User: The target is a cupin domain-containing protein from Chloroflexota: MTTFKYAQLPVTEVSPDMRRRLVHTDHIMLVIVDLDGPSTAVPLHQHPHEQISYIVEGEVNFVIGDGAERAVDRVGPGDAVVVPPDAPHTVEVLTESARVIDCFYPIREDFL

The starting nanobody, numbered sequentially along its chain, is: EVQLVESGGGLVQAGGSLRLSCVASGITISNLNLAWYRQPPGNERDWVATIFGDSIGYADSVKGRFTVSRDNAKNTLYLQMNSLEPEDTATYYCWDQKHYIWGQGTLVTVSS

Co-folded model of the target and the binder:
Amino acid sequence: MTTFKYAQLPVTEVSPDMRRRLVHTDHIMLVIVDLDGPSTAVPLHQHPHEQISYIVEGEVNFVIGDGAERAVDRVGPGDAVVVPPDAPHTVEVLTESARVIDCFYPIREDFL
Amino acid sequence: EVQLVESGGGLVQAGGSLRLSCVASGITISNLNLAWYRQPPGNERDWVATIFGDSIGYADSVKGRFTVSRDNAKNTLYLQMNSLEPEDTATYYCWDQKHYIWGQGTLVTVSS
Repeated sequence: MTTFKYAQLPVTEVSPDMRRRLVHTDHIMLVIVDLDGPSTAVPLHQHPHEQISYIVEGEVNFVIGDGAERAVDRVGPGDAVVVPPDAPHTVEVLTESARVIDCFYPIREDFL
Repeated sequence: EVQLVESGGGLVQAGGSLRLSCVASGITISNLNLAWYRQPPGNERDWVATIFGDSIGYADSVKGRFTVSRDNAKNTLYLQMNSLEPEDTATYYCWDQKHYIWGQGTLVTVSS
């Protein structure tokens, strides 16, 4: 059994508005993202990894797709979003801060 | 076999400086997500600093005083500790996020 306390996880400052903590197994990664807002500072991005996002704190517009295929849902604490592989996505933070958990399969090797 | 070996600890007066080294073997540390931790006597192990590519993070208690860096040619991670305070007394460990490997630690004692 390996336990990671939140306060003891290393913090990667991805940008002034975005901090990342993570844990993983060989196949599954859980990423805790702390975002400052209100902001649209998270760039639109995509990856082949399957993703589920879970909102812990704050409210965001979760954006999937681009152009004519763009869809937006407003989500808050307790809500989850399924992001298909290779779907462009981002979030727009509506509150002073937000915390989002992203689950990935397979692991994001680019974060290790 | 991946190993991390810390060195450079010792006794120093408050206001002094030390540089810790963590030499890696069995892996190449370039582009790895690496961290320094410390464990004060009788306490839990606390995160200190993270380096991952160009992204660097510090715990609030050490910001402005500690600098993490690496030398890829020497396969070595460094922690430069300046303006040391008695509260910095701890065993310092380096940690590899990808393989979940700890070093054996190096003791730093800061006297008042």

All structures here, and all gains or losses in binding, are computed rather than measured.

Is binding lost with F52Y?

Reply: Yes, predicted binding declines. F52, in the nanobody's CDR2, packs against target D110, F111 and L112. Tyrosine adds only a hydroxyl, yet the variant has no reliable pose, so the cause is unclear. The starting sequence remains the working design.

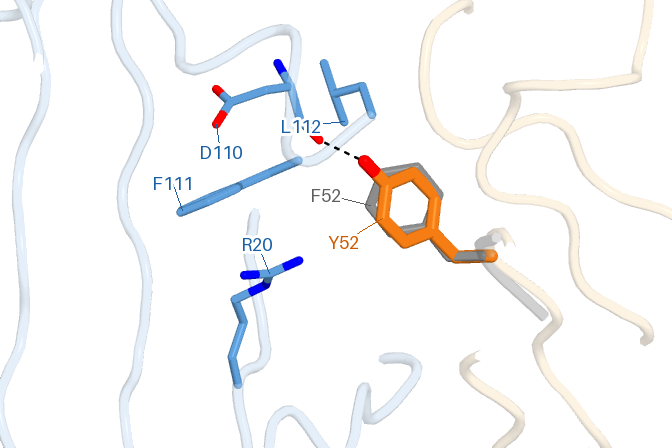
F52Y beside target R20, D110, F111 and L112, with the old side chain gray, the new one orange and the target's residues blue. Dashes in these pictures mark polar contacts in a single prediction; the text goes by what most predictions agree on, which may be fewer bonds.

User: If A35M were made, would binding to the target suffer?

Reply: Yes, it is expected to suffer. The small A35 of CDR1 rests against target P10, and with methionine the complex cannot be modelled confidently. There may be no room for a longer side chain, and alanine stays.

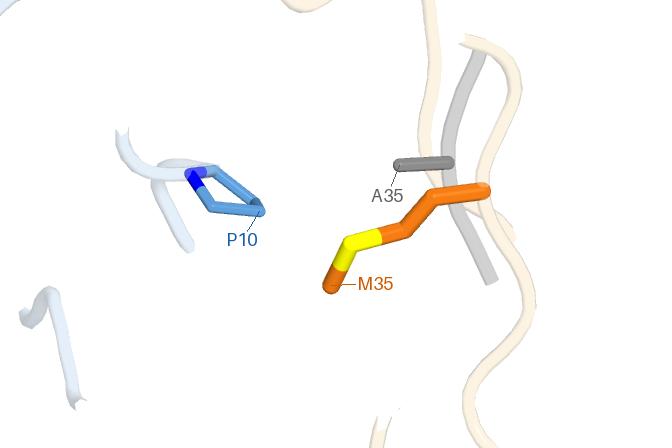
A35M with target P10.

User: Say what Q97F with K98M does to the interaction.

Reply: It loosens the predicted interaction. In CDR3, Q97 lies against target L22 and hydrogen-bonds through its backbone to H24, while K98 touches target L112. Making both hydrophobic leaves no dependable pose. Neither replacement can be blamed individually, and neither is kept.

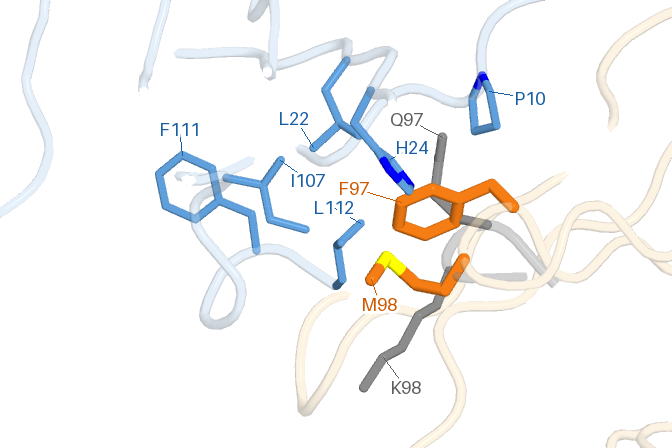
Q97F and K98M laid onto the earlier pose, near target L22, H24 and L112.

User: Is binding lost with N33L?

Reply: Yes, modelled binding falls. N33 in CDR1 hydrogen-bonds to the backbone of target F111 and packs against L112. Leucine is similar in size, but its side chain cannot form that bond, which may be why the pose becomes uncertain. Asparagine stays.

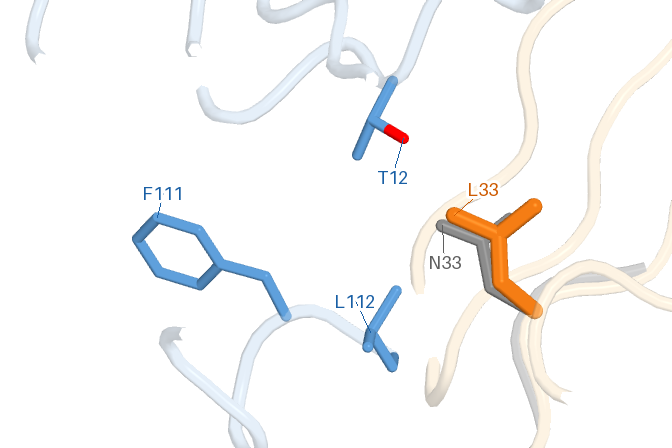
N33L laid onto the earlier pose, near target T12, F111 and L112.

User: If F52Y and S55G were made together, would binding suffer?

Reply: No, predicted binding actually improves. Where F52 meets target D110 through L112, Y52 packs against target T12 and hydrogen-bonds to the backbone of E13. S55, also in CDR2, only grazes target T12 and E13, and G55 makes no lasting contact. Since F52Y alone fares worse, flexible glycine may let the loop place the tyrosine favorably. Both enter the working design.

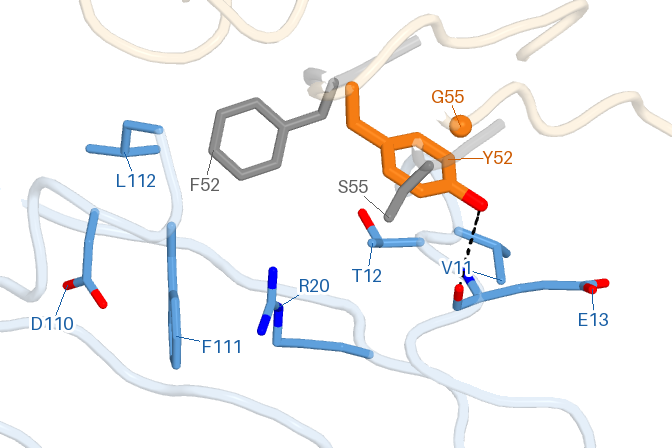
F52Y and S55G with target T12, E13, D110, F111 and L112.

User: Say what G57N does to the interaction.

Reply: It tightens the computed interaction. G57 in CDR2 hardly reaches target V11, whereas N57 hydrogen-bonds to its backbone, a natural partner for an amide. Two more bonds appear elsewhere: nanobody N33 pairs backbone to backbone with target L112, and nanobody Q97 bonds to the backbone of target L22. G57N is carried forward.

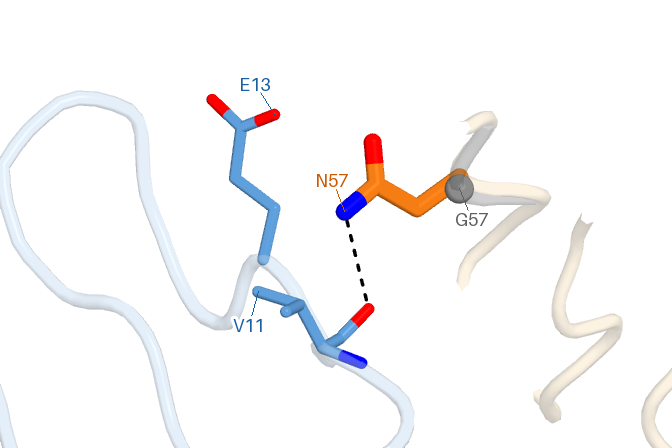
G57N with target V11 and E13.

User: Is binding lost with Q97F alone?

Reply: Yes, predicted binding drops sharply. Q97 now both packs against target L22 and bonds to its backbone, besides its own backbone bond to target H24. Phenylalanine is bulkier and has no amide, and no trustworthy pose emerges. The working design keeps glutamine.

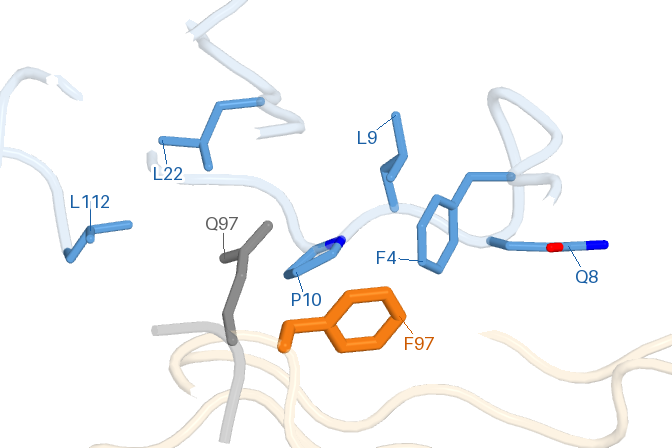
Q97F with target F4, P10, L22 and L112.

User: If Q97N and K98H were made, would binding suffer?

Reply: Yes, it is expected to suffer greatly, and the pose is unresolved. Asparagine keeps the amide but is one carbon shorter, so it may fall short of target L22. Histidine also replaces the lysine that lies against target L112, so either change could be responsible. Both are dropped.

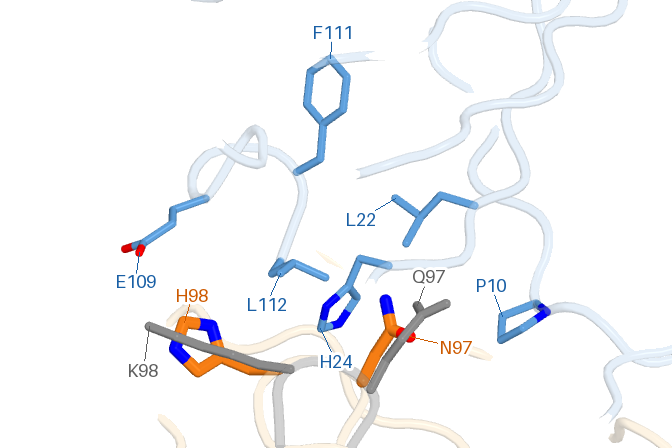
Q97N and K98H laid onto the earlier pose, near target L22, H24, E109 and L112.

User: Say what Q97D does to the interaction.

Reply: It greatly loosens the modelled interaction, with no convincing pose. Aspartate is shorter than glutamine, brings a negative charge toward the hydrophobic target L22, and normally cannot donate a hydrogen bond. Taken with Q97F, this suggests that the site needs both glutamine's reach and its amide. Q97 stays.

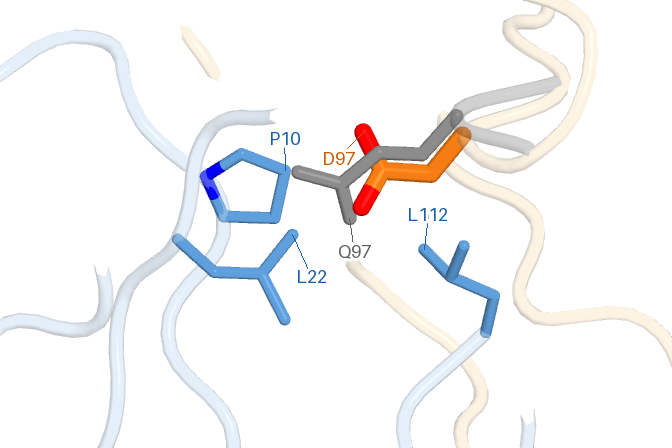
Q97D laid onto the earlier pose, near target P10, L22 and L112.

User: Is binding lost with Y100D?

Reply: Yes, the predicted decline is large. Y100 in CDR3 packs against target F4 and H24 and hydrogen-bonds to the H24 backbone. A short, charged aspartate probably replaces neither the ring's surface nor its reach, and the variant cannot be placed with confidence. Tyrosine is retained.

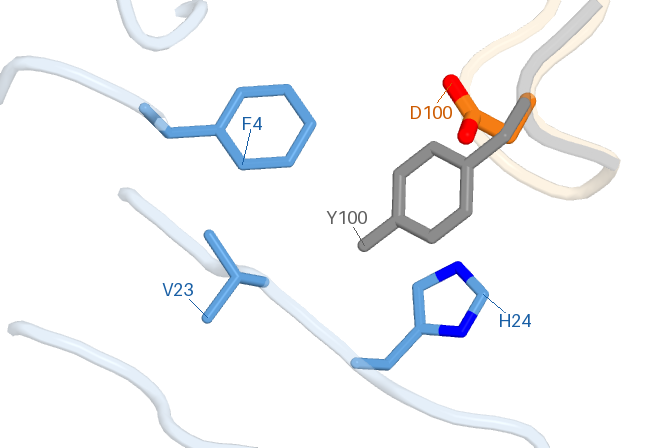
Y100D laid onto the earlier pose, near target F4, V23 and H24.

User: If G55S were made, restoring the original serine, would binding suffer?

Reply: Yes, computed binding suffers badly. G55 has no stable target contact and serine merely brushes target E13, but the neighbors shift. Nanobody Y52 gives up its bond to target E13 and turns to D110 and F111, and nanobody N57 loses its bond to target V11. Nanobody N33 trades its backbone pairing with target L112 for a different hydrogen bond to that backbone. Glycine thus seems to matter through the loop's shape, and it stays.

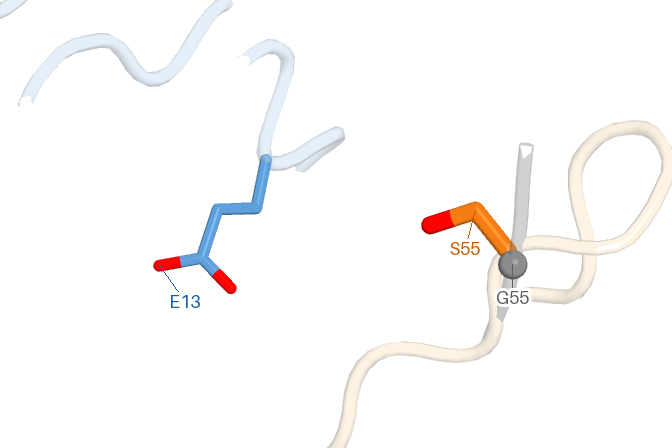
G55S with target E13.

User: Say what I56T does to the interaction.

Reply: It tightens the predicted interaction. Neither isoleucine nor threonine at this CDR2 position touches the target consistently, so the contacts do not explain the gain. I56T joins the working design.

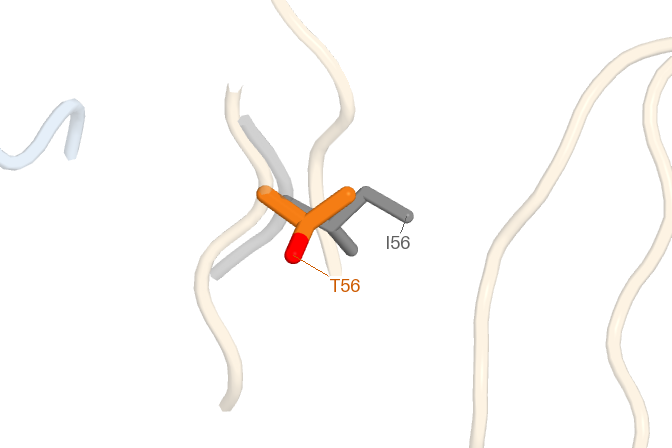
I56T, with no target residue close enough to be drawn.

User: Is binding lost with N33I plus Q97V?

Reply: Yes, modelled binding falls steeply, and no pose is credible. The nanobody loses the amides that bond to the target backbone at F111 and L22, and these branched hydrocarbon side chains cannot make such bonds. That is a plausible cause, though the two effects cannot be separated. Neither is kept.

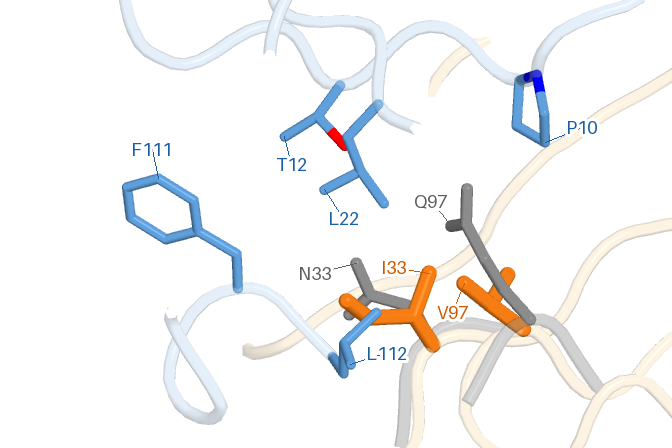
N33I and Q97V laid onto the earlier pose, near target L22, F111 and L112.

User: If Y100M were made, would binding suffer?

Reply: Yes, it is predicted to suffer. Methionine still packs against target H24, but tyrosine's contact with target F4 and its bond to the H24 backbone are gone. Nanobody Q97 also loses its bond to target L22. A flexible hydrophobic chain seems only a partial substitute, so Y100 stays.

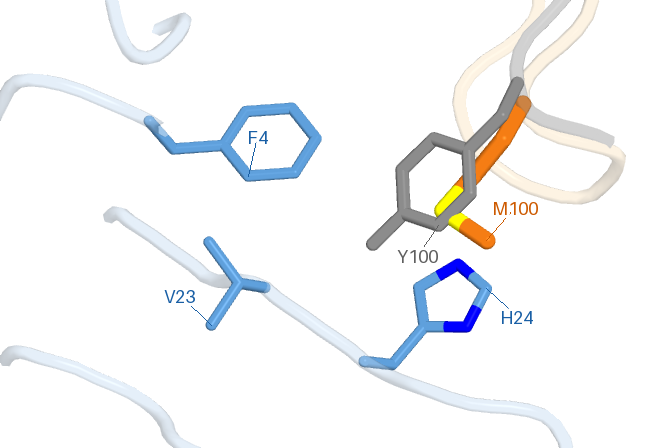
Y100M with target F4, V23 and H24.

User: Say what N33V with N57R does to the interaction.

Reply: It loosens the predicted interaction considerably, and the nanobody adopts a different pose. N33 and N57 normally bond to the target backbone at F111, L112 and V11. Instead, V33 lies against target I64 and P84, while R57 bonds to target Q46 and the D86 backbone and packs against D86 and P88. These contacts apparently do not make up for the original site. Which replacement drives the move is unknown, and both are dropped.

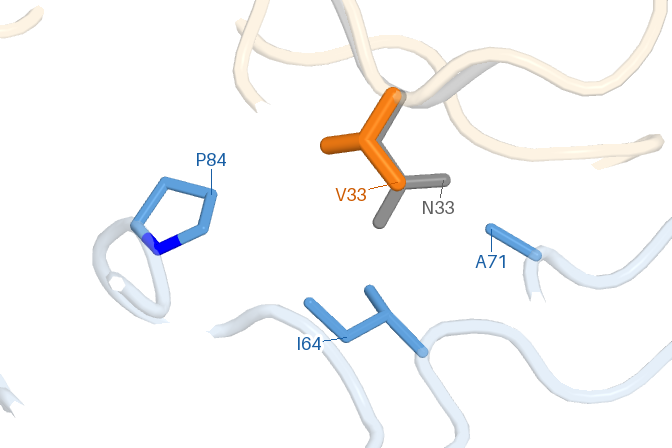
N33V, with the old binder laid onto the new pose, near target I64, A71 and P84.

User: Is binding lost with Y100F?

Reply: Yes, computed binding declines. Phenylalanine preserves the packing against target F4 and H24 but loses the hydrogen bond to the H24 backbone. Only the hydroxyl differs, which suggests that this bond contributes beyond the ring's packing. The working design keeps tyrosine.

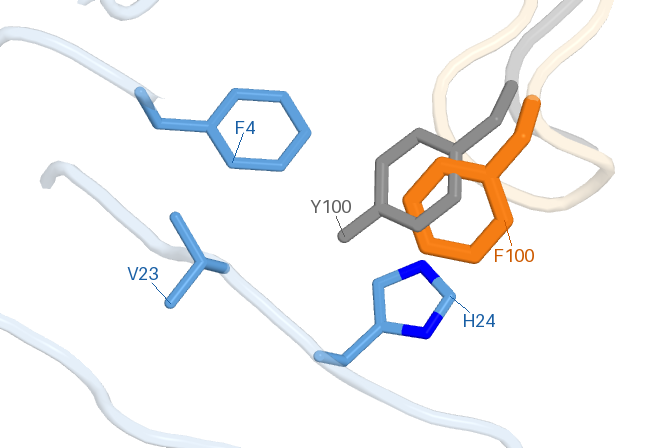
Y100F with target F4, V23 and H24.

User: Which design comes out best overall?

Reply: The one carrying F52Y, S55G, I56T and G57N, all in CDR2. It is predicted to bind far better than the start, with a confidently modelled interface.

Its sequence is: EVQLVESGGGLVQAGGSLRLSCVASGITISNLNLAWYRQPPGNERDWVATIYGDGTNYADSVKGRFTVSRDNAKNTLYLQMNSLEPEDTATYYCWDQKHYIWGQGTLVTVSS

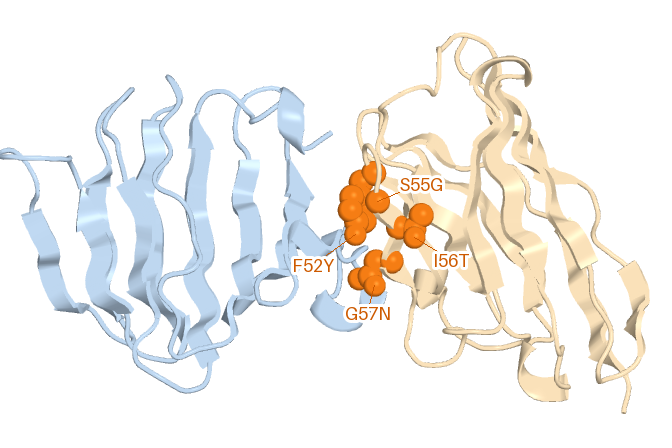
The final complex, with the target pale blue, the binder pale orange and the side chains that differ from the start as orange spheres.

User: What does this target want from a binder?

Reply: The predictions favor polar side chains that reach the target's backbone, set around aromatic packing. Nanobody N33 bonds to target F111 and L112, N57 to V11, Q97 to L22, Y52 to E13 and Y100 to H24. That calls for amides at 33, 57 and 97 and tyrosines at 52 and 100. Y52 is favored only alongside glycine at 55, and threonine is preferred to isoleucine at 56 for reasons the contacts do not show.

Nanobody Y37, W47, T50 and W95 surround target P10, with W95 also meeting target F4, while nanobody Y37, E44 and R45 hydrogen-bond to target Q8. None of these is varied, so their importance is inferred from the structure. Nanobody K98, changed only in pairs, packs against target L112 and forms a salt bridge with E109 in the final model.

The predictions argue against swapping the bonding amides for hydrophobic residues, placing aspartate at 97 or 100, putting a long side chain like methionine at 35, restoring serine at 55, or giving up either the ring or the hydroxyl of Y100.